Redesigning a minibinder against a Methanococcus voltae DUF192 protein

The target is a DUF192 domain-containing protein from Methanococcus voltae.

Target sequence: MSNSNKDCFEDNYYKILDDNILNNEFPKVTIFDNLMENNVKNDINNNKTLKINGKNFKVLYASNFVDRALGLMFRDINYDEALVFKYIFRKIHVHTCFMKYPIYIIFLNDDKVVDFTYLKPWSTYQSKEYSNMMVEFKDASLKN

Starting binder: MSLLNLLPLFRGFPSDDEDEEFFKAFAESVGFTLEEFKKNINQISDDELEEALEKYNFTEEQKEIIRKMFDELKKAAQ

Predicted complex (target, then binder):
Amino acid sequence: MSNSNKDCFEDNYYKILDDNILNNEFPKVTIFDNLMENNVKNDINNNKTLKINGKNFKVLYASNFVDRALGLMFRDINYDEALVFKYIFRKIHVHTCFMKYPIYIIFLNDDKVVDFTYLKPWSTYQSKEYSNMMVEFKDASLKN
Amino acid sequence: MSLLNLLPLFRGFPSDDEDEEFFKAFAESVGFTLEEFKKNINQISDDELEEALEKYNFTEEQKEIIRKMFDELKKAAQ
């Protein structure tokens, strides 16, 4: 009997993300930055949860100068975590220098996804549209 | 590509043209113009950097690479 339940779901999830990239389509994203106003208890707690194509991610913010400069360099995050950067509205330039794994990157204008890409380590990318938020997360289909 | 030049910075051999493109990419990833980044990098104290290095579980080798990177960025920003 196969242990393929996890592999099957993870592979399909990331295949859909890859198809989104190939077809210039965007994942569906919901983010709540401020749910501490005594709101309902659902799959988003403390305004730190991001849902991407139905999968929940814990939000980690890169808020101070040094944390933003370091990004994910030499760092690991869990496959259910996403690193979030907020910007003044601009085209966002990103690098993956010193990273140990590839990432998906979503660029948003407020709550609207405006660009989506997949970067291997030691790469650069500039968002195709002006954005004020960037979300980075790992490709869990590459576990093992 | 410009990001490959980071390795010489961390090992002491910067490339002038590729360093500038990396420096620009780095600045923009933080949310600054190149000039704003140059100003802010020179204002980072050693204590602030060390505090950030202790925040994550870097190895001592990784901490040293990051320290050297910030030193070289500060020098390049002069």

Every structure and effect here is computed: a prediction decides each outcome, and nothing is measured in an assay.

The first candidate changes the binder with L3M and F70Y, and predicted binding is reduced. L3, near the N-terminus, has no stable contact, and F70, in helix 5, only grazes the target's V66, A69 and L70. The variant cannot be placed reliably, and those sparse contacts don't explain why.

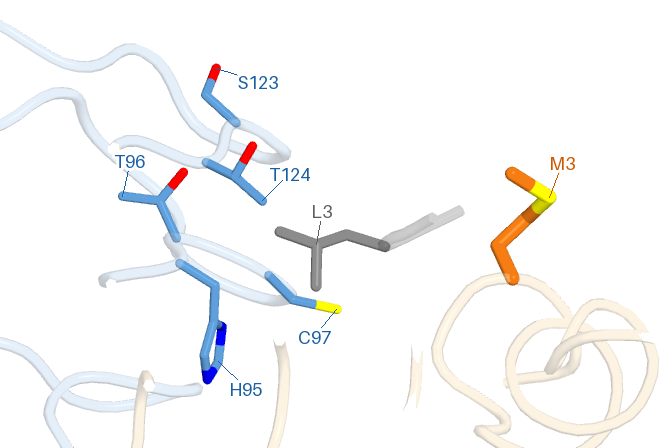
L3M laid onto the earlier pose near the target's H95, C97 and T124, with the old side chain gray, the new one orange and target residues blue. Each close-up shows one of several predicted models, with close polar atoms joined by dashes; some don't hold up in repeat predictions, and the text doesn't count them.

Pairing F70Y with I41Q in helix 3 leaves predicted binding about unchanged. The polar glutamine gives up isoleucine's packing on the target's F65, which the binder's F37 and N40 also leave, while Y70 stays peripheral. New contacts from the binder's E21 and F22 may compensate. The starting design remains the current lead.

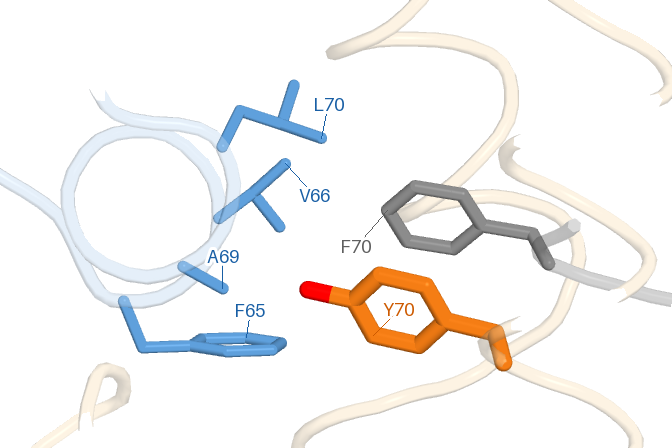
F70Y beside the target's F65, V66, A69 and L70.

With L4I and L6I, the modelled interface holds level. Position 4, in a loop, makes no lasting contact either way. In helix 1, I6 keeps the target's F98 but loses C97, suggesting some latitude in hydrophobic shape at this edge.

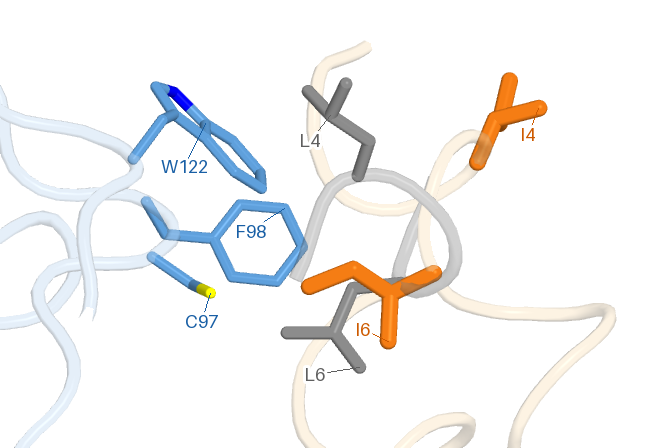
L6I and L4I with the target's C97, F98 and W122.

The candidate with S29E and Q62G comes out behind in the prediction. In the current lead, S29 in helix 2 makes a backbone hydrogen bond to the target's Y87, and Q62 in helix 5 rests on its F74. Glycine removes that side chain and can loosen a helix, but without a trustworthy pose neither change can be singled out.

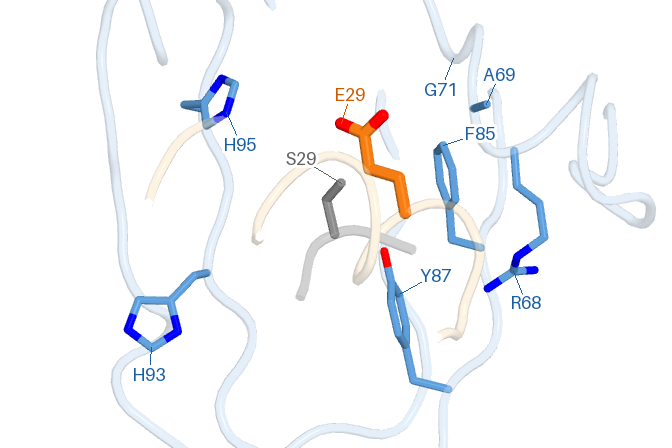
S29E among the target's F85, Y87, H93 and H95.

F26S with K55I gives a poorer predicted binder, with no dependable pose. F26 in helix 2 lies against the target's A69 and H95, and K55 in helix 4 forms a salt bridge with its D67. Serine offers little hydrophobic surface and isoleucine has no charge, so either loss could matter.

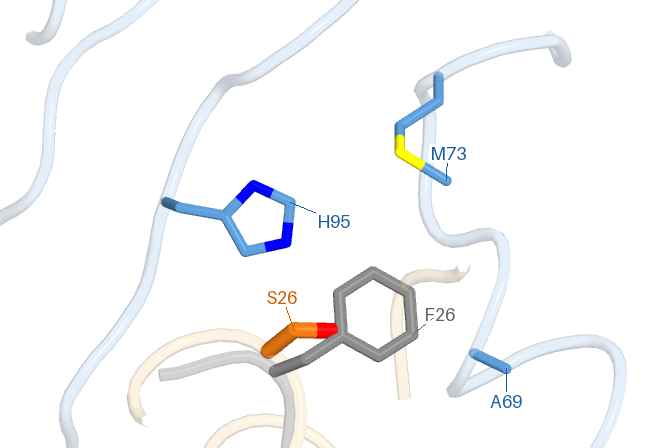
F26S near the target's A69, M73 and H95.

Next is V30A alone, and the modelled interface improves. Valine in helix 2 touches F65, R68 and A69 on a target helix; alanine keeps only the packing and backbone hydrogen bond with R68. The binder's S29 trades its bond to the target's Y87 for packing on V94 and H95 and a bond to the H95 backbone. The smaller, helix-friendly residue plausibly lets helix 2 settle against that strand. This becomes the current lead.

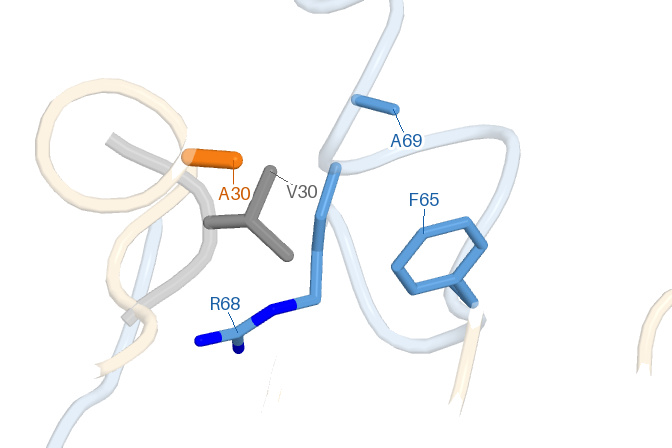
V30A next to the target's F65, R68 and A69.

Adding A25L and F58Y brings a large predicted gain. In helix 2, leucine extends alanine's contact with the target's H93 to H95, plausibly covering more of the strand. In the loop before helix 5, Y58 keeps the target's F74 but loses L70 and R75. Elsewhere, the binder's L7, F37 and F70 gain packing. The credit cannot be divided, and both changes carry forward.

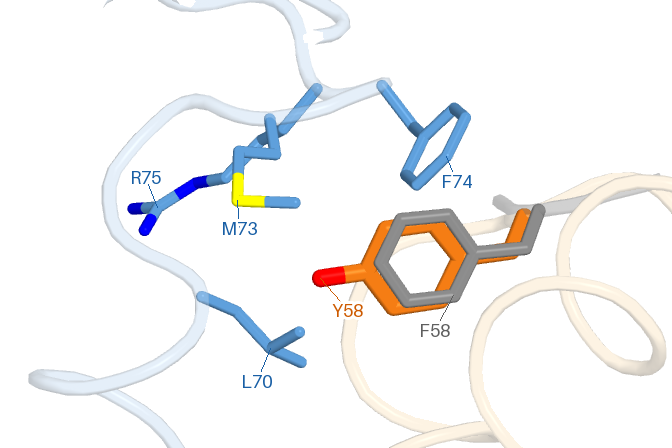
F58Y with the target's L70, M73, F74 and R75.

F26M and S29E together make a better predicted binder. Flexible methionine keeps the target's M73 and exchanges H95 for A69. Glutamate retains serine's contacts with the H93–H95 strand, adds packing on F85 and restores the bond to Y87, despite sitting near the target's like-charged E136. The binder's F22 also gains M73, C97 and F98. Both changes join the current lead, so the earlier loss with S29E may reflect its partner or background.

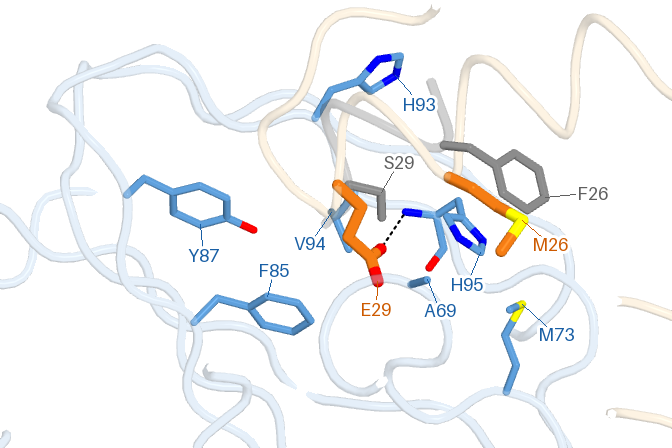
S29E and F26M among the target's A69, M73, F85, Y87 and H95.

With N40W, the modelled interface deteriorates sharply. N40 in helix 3 sits against the target's F65. Tryptophan may simply be too bulky there, though the variant has no reliable pose to confirm a clash.

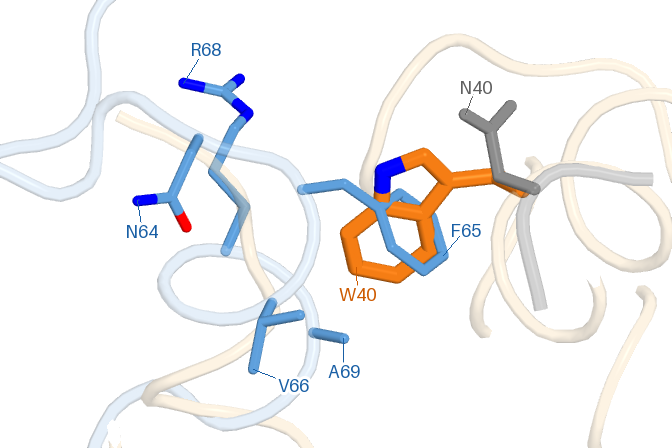
N40W laid onto the earlier pose near the target's N64, F65 and V66.

F37W, a turn earlier in that helix, makes little difference to predicted binding. Both rings contact the target's F65 and A69, so this position seems to have room for a larger aromatic without profiting from it. The current lead keeps F37.

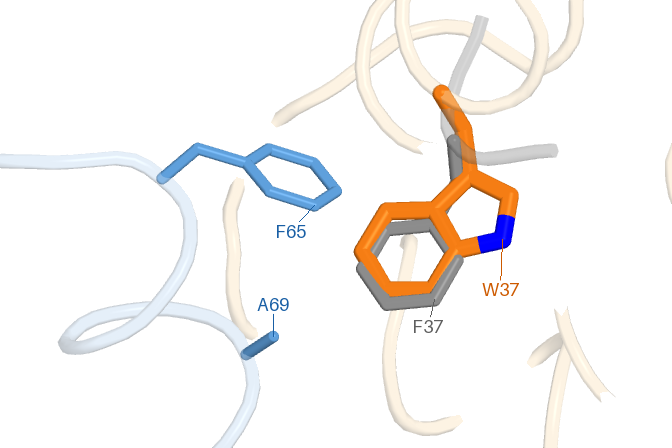
F37W beside the target's F65 and A69.

Changing helix 5 with I65K and M69I yields neither a predicted gain nor a loss. Lysine still touches the target's F74, presumably through its hydrocarbon stem, while I69 keeps F74 and swaps M73 for F98. Neither change is kept from this candidate.

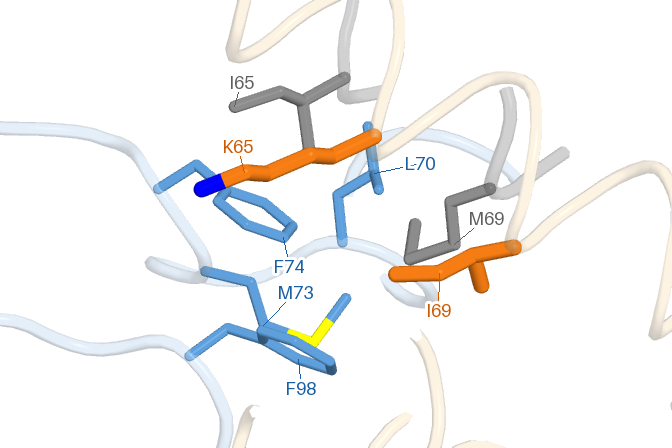
M69I and I65K with the target's M73, F74 and F98.

E28L with A30E, both in helix 2, falls far behind in the prediction. Leucine cannot make glutamate's hydrogen bond to the target's H93 and merely brushes I88. E30 gains a salt bridge with R68, but the pose shifts: the binder's M26 leaves M73, and E29 leaves F85 and Y87. One new charge pair apparently cannot repay that disruption.

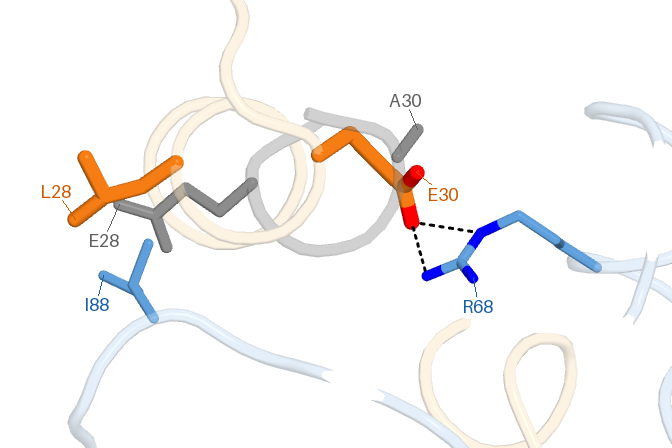
A30E and E28L near the target's R68 and I88, with the old binder laid onto the new pose.

For L7A with M69I, predicted binding is improved. Alanine in helix 1 gives up leucine's packing on the target's F98 and W122, and I69 keeps F74 but loses M73. Meanwhile the binder's L25, Y58 and F70 pick up the target's H93, F74 and V66, respectively. Trimming may let the rest sit better, though the contacts offer no clear explanation. Both changes enter the current lead.

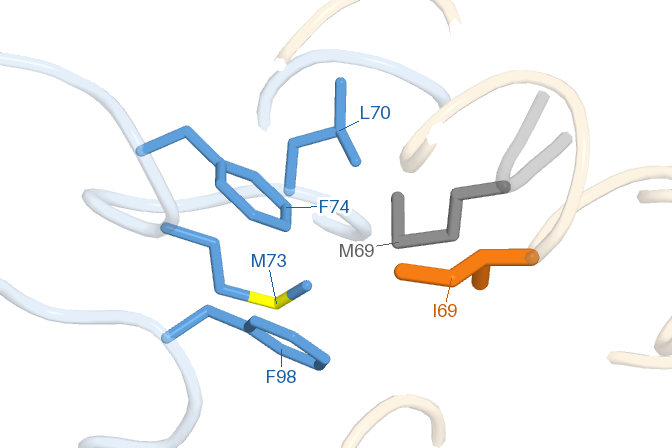
M69I beside the target's L70, M73, F74 and F98.

D19E with Q62G leaves the modelled interface much as it was. Position 19 in helix 2 has no persistent contact with either acid, and glycine at 62 all but loses the target's F74. That contact appears dispensable in this background, and the current lead stands.

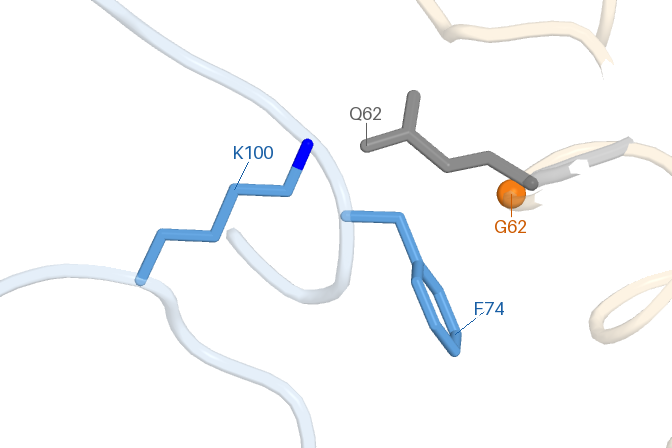
Q62G near the target's F74 and K100.

Q62K with I66L, both in helix 5, is a predicted loss. Both positions still touch the target's F74, and L66 keeps L70, but the binder's L25 loses H93 and its F70 loses V66. Leucine's different branching might nudge the helix, or lysine might be repelled by the target's K100; the pair cannot distinguish these ideas.

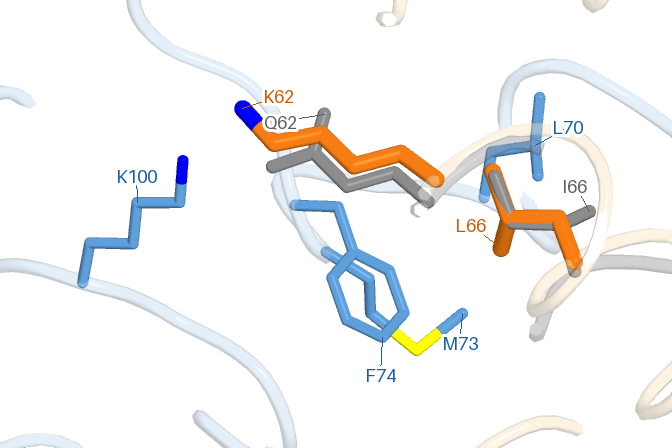
I66L and Q62K with the target's L70, F74 and K100.

L25Q with F32Y makes a much poorer predicted binder. Glutamine keeps the target's H95 and T124 but loses H93, and the binder's E29 loses its backbone-to-backbone hydrogen bond with H93. Y32, in the loop after helix 2, still contacts the target's F65. Weaker anchoring on the strand is a plausible cause, although tyrosine's added hydroxyl may contribute.

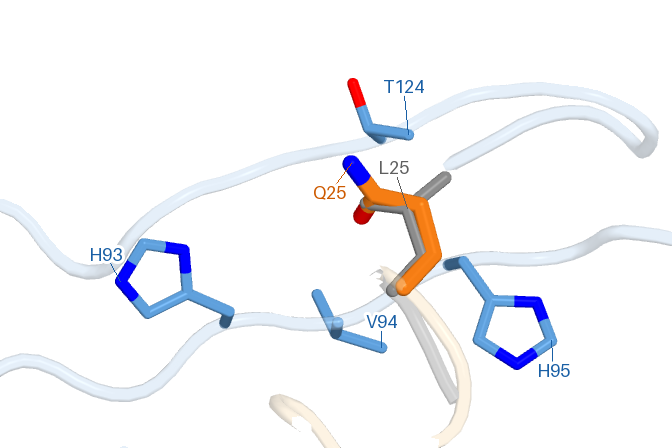
L25Q against the target's H93, V94, H95 and T124.

The best design overall carries L7A, A25L, F26M, S29E, V30A, F58Y and M69I. It is a far better predicted binder than the start, with a confidently modelled interface.

Final binder: MSLLNLAPLFRGFPSDDEDEEFFKLMAEEAGFTLEEFKKNINQISDDELEEALEKYNYTEEQKEIIRKIFDELKKAAQ

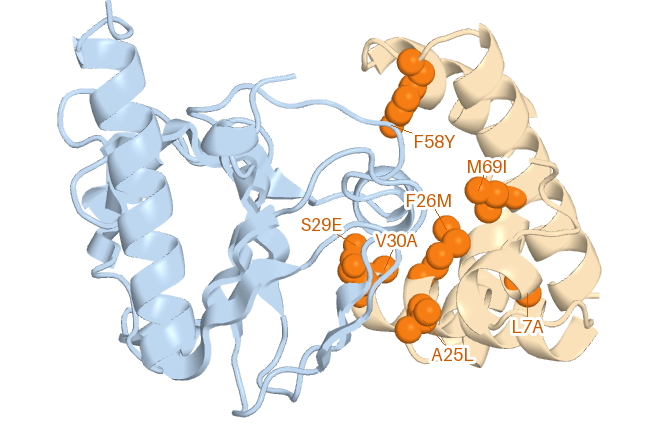
The final complex, with the target pale blue, the binder pale orange and side chains that differ from the start as orange spheres.

The predictions favor a binder whose helix 2 sits closely along the target's H93–H95 strand. That means leucine at 25, a hydrogen-bonding glutamate at 28, glutamate at 29 reaching F85, and a small alanine at 30 against R68. Hydrophobic F22 and M26 cover the target's A69, M73, C97 and F98. Apart from alanine at 30, these preferences rest on paired changes or on contacts alone.

Around the target's F65, the modelled interface uses the binder's aromatic F32 and F37, compact N40 and aliphatic I41 and I44. The binder's K55 and Y56 supply a positive charge and a hydrogen bond for the target's D67, while Y58, I66, I69 and F70 wrap its hydrophobic L70 and F74.

The predictions argue most directly against tryptophan at 40. They also disfavor, within paired changes, polar replacements at 25 or 26, removing the charge at 55, lysine at 62 with leucine at 66, and trading the hydrogen bond at 28 for a salt bridge at 30.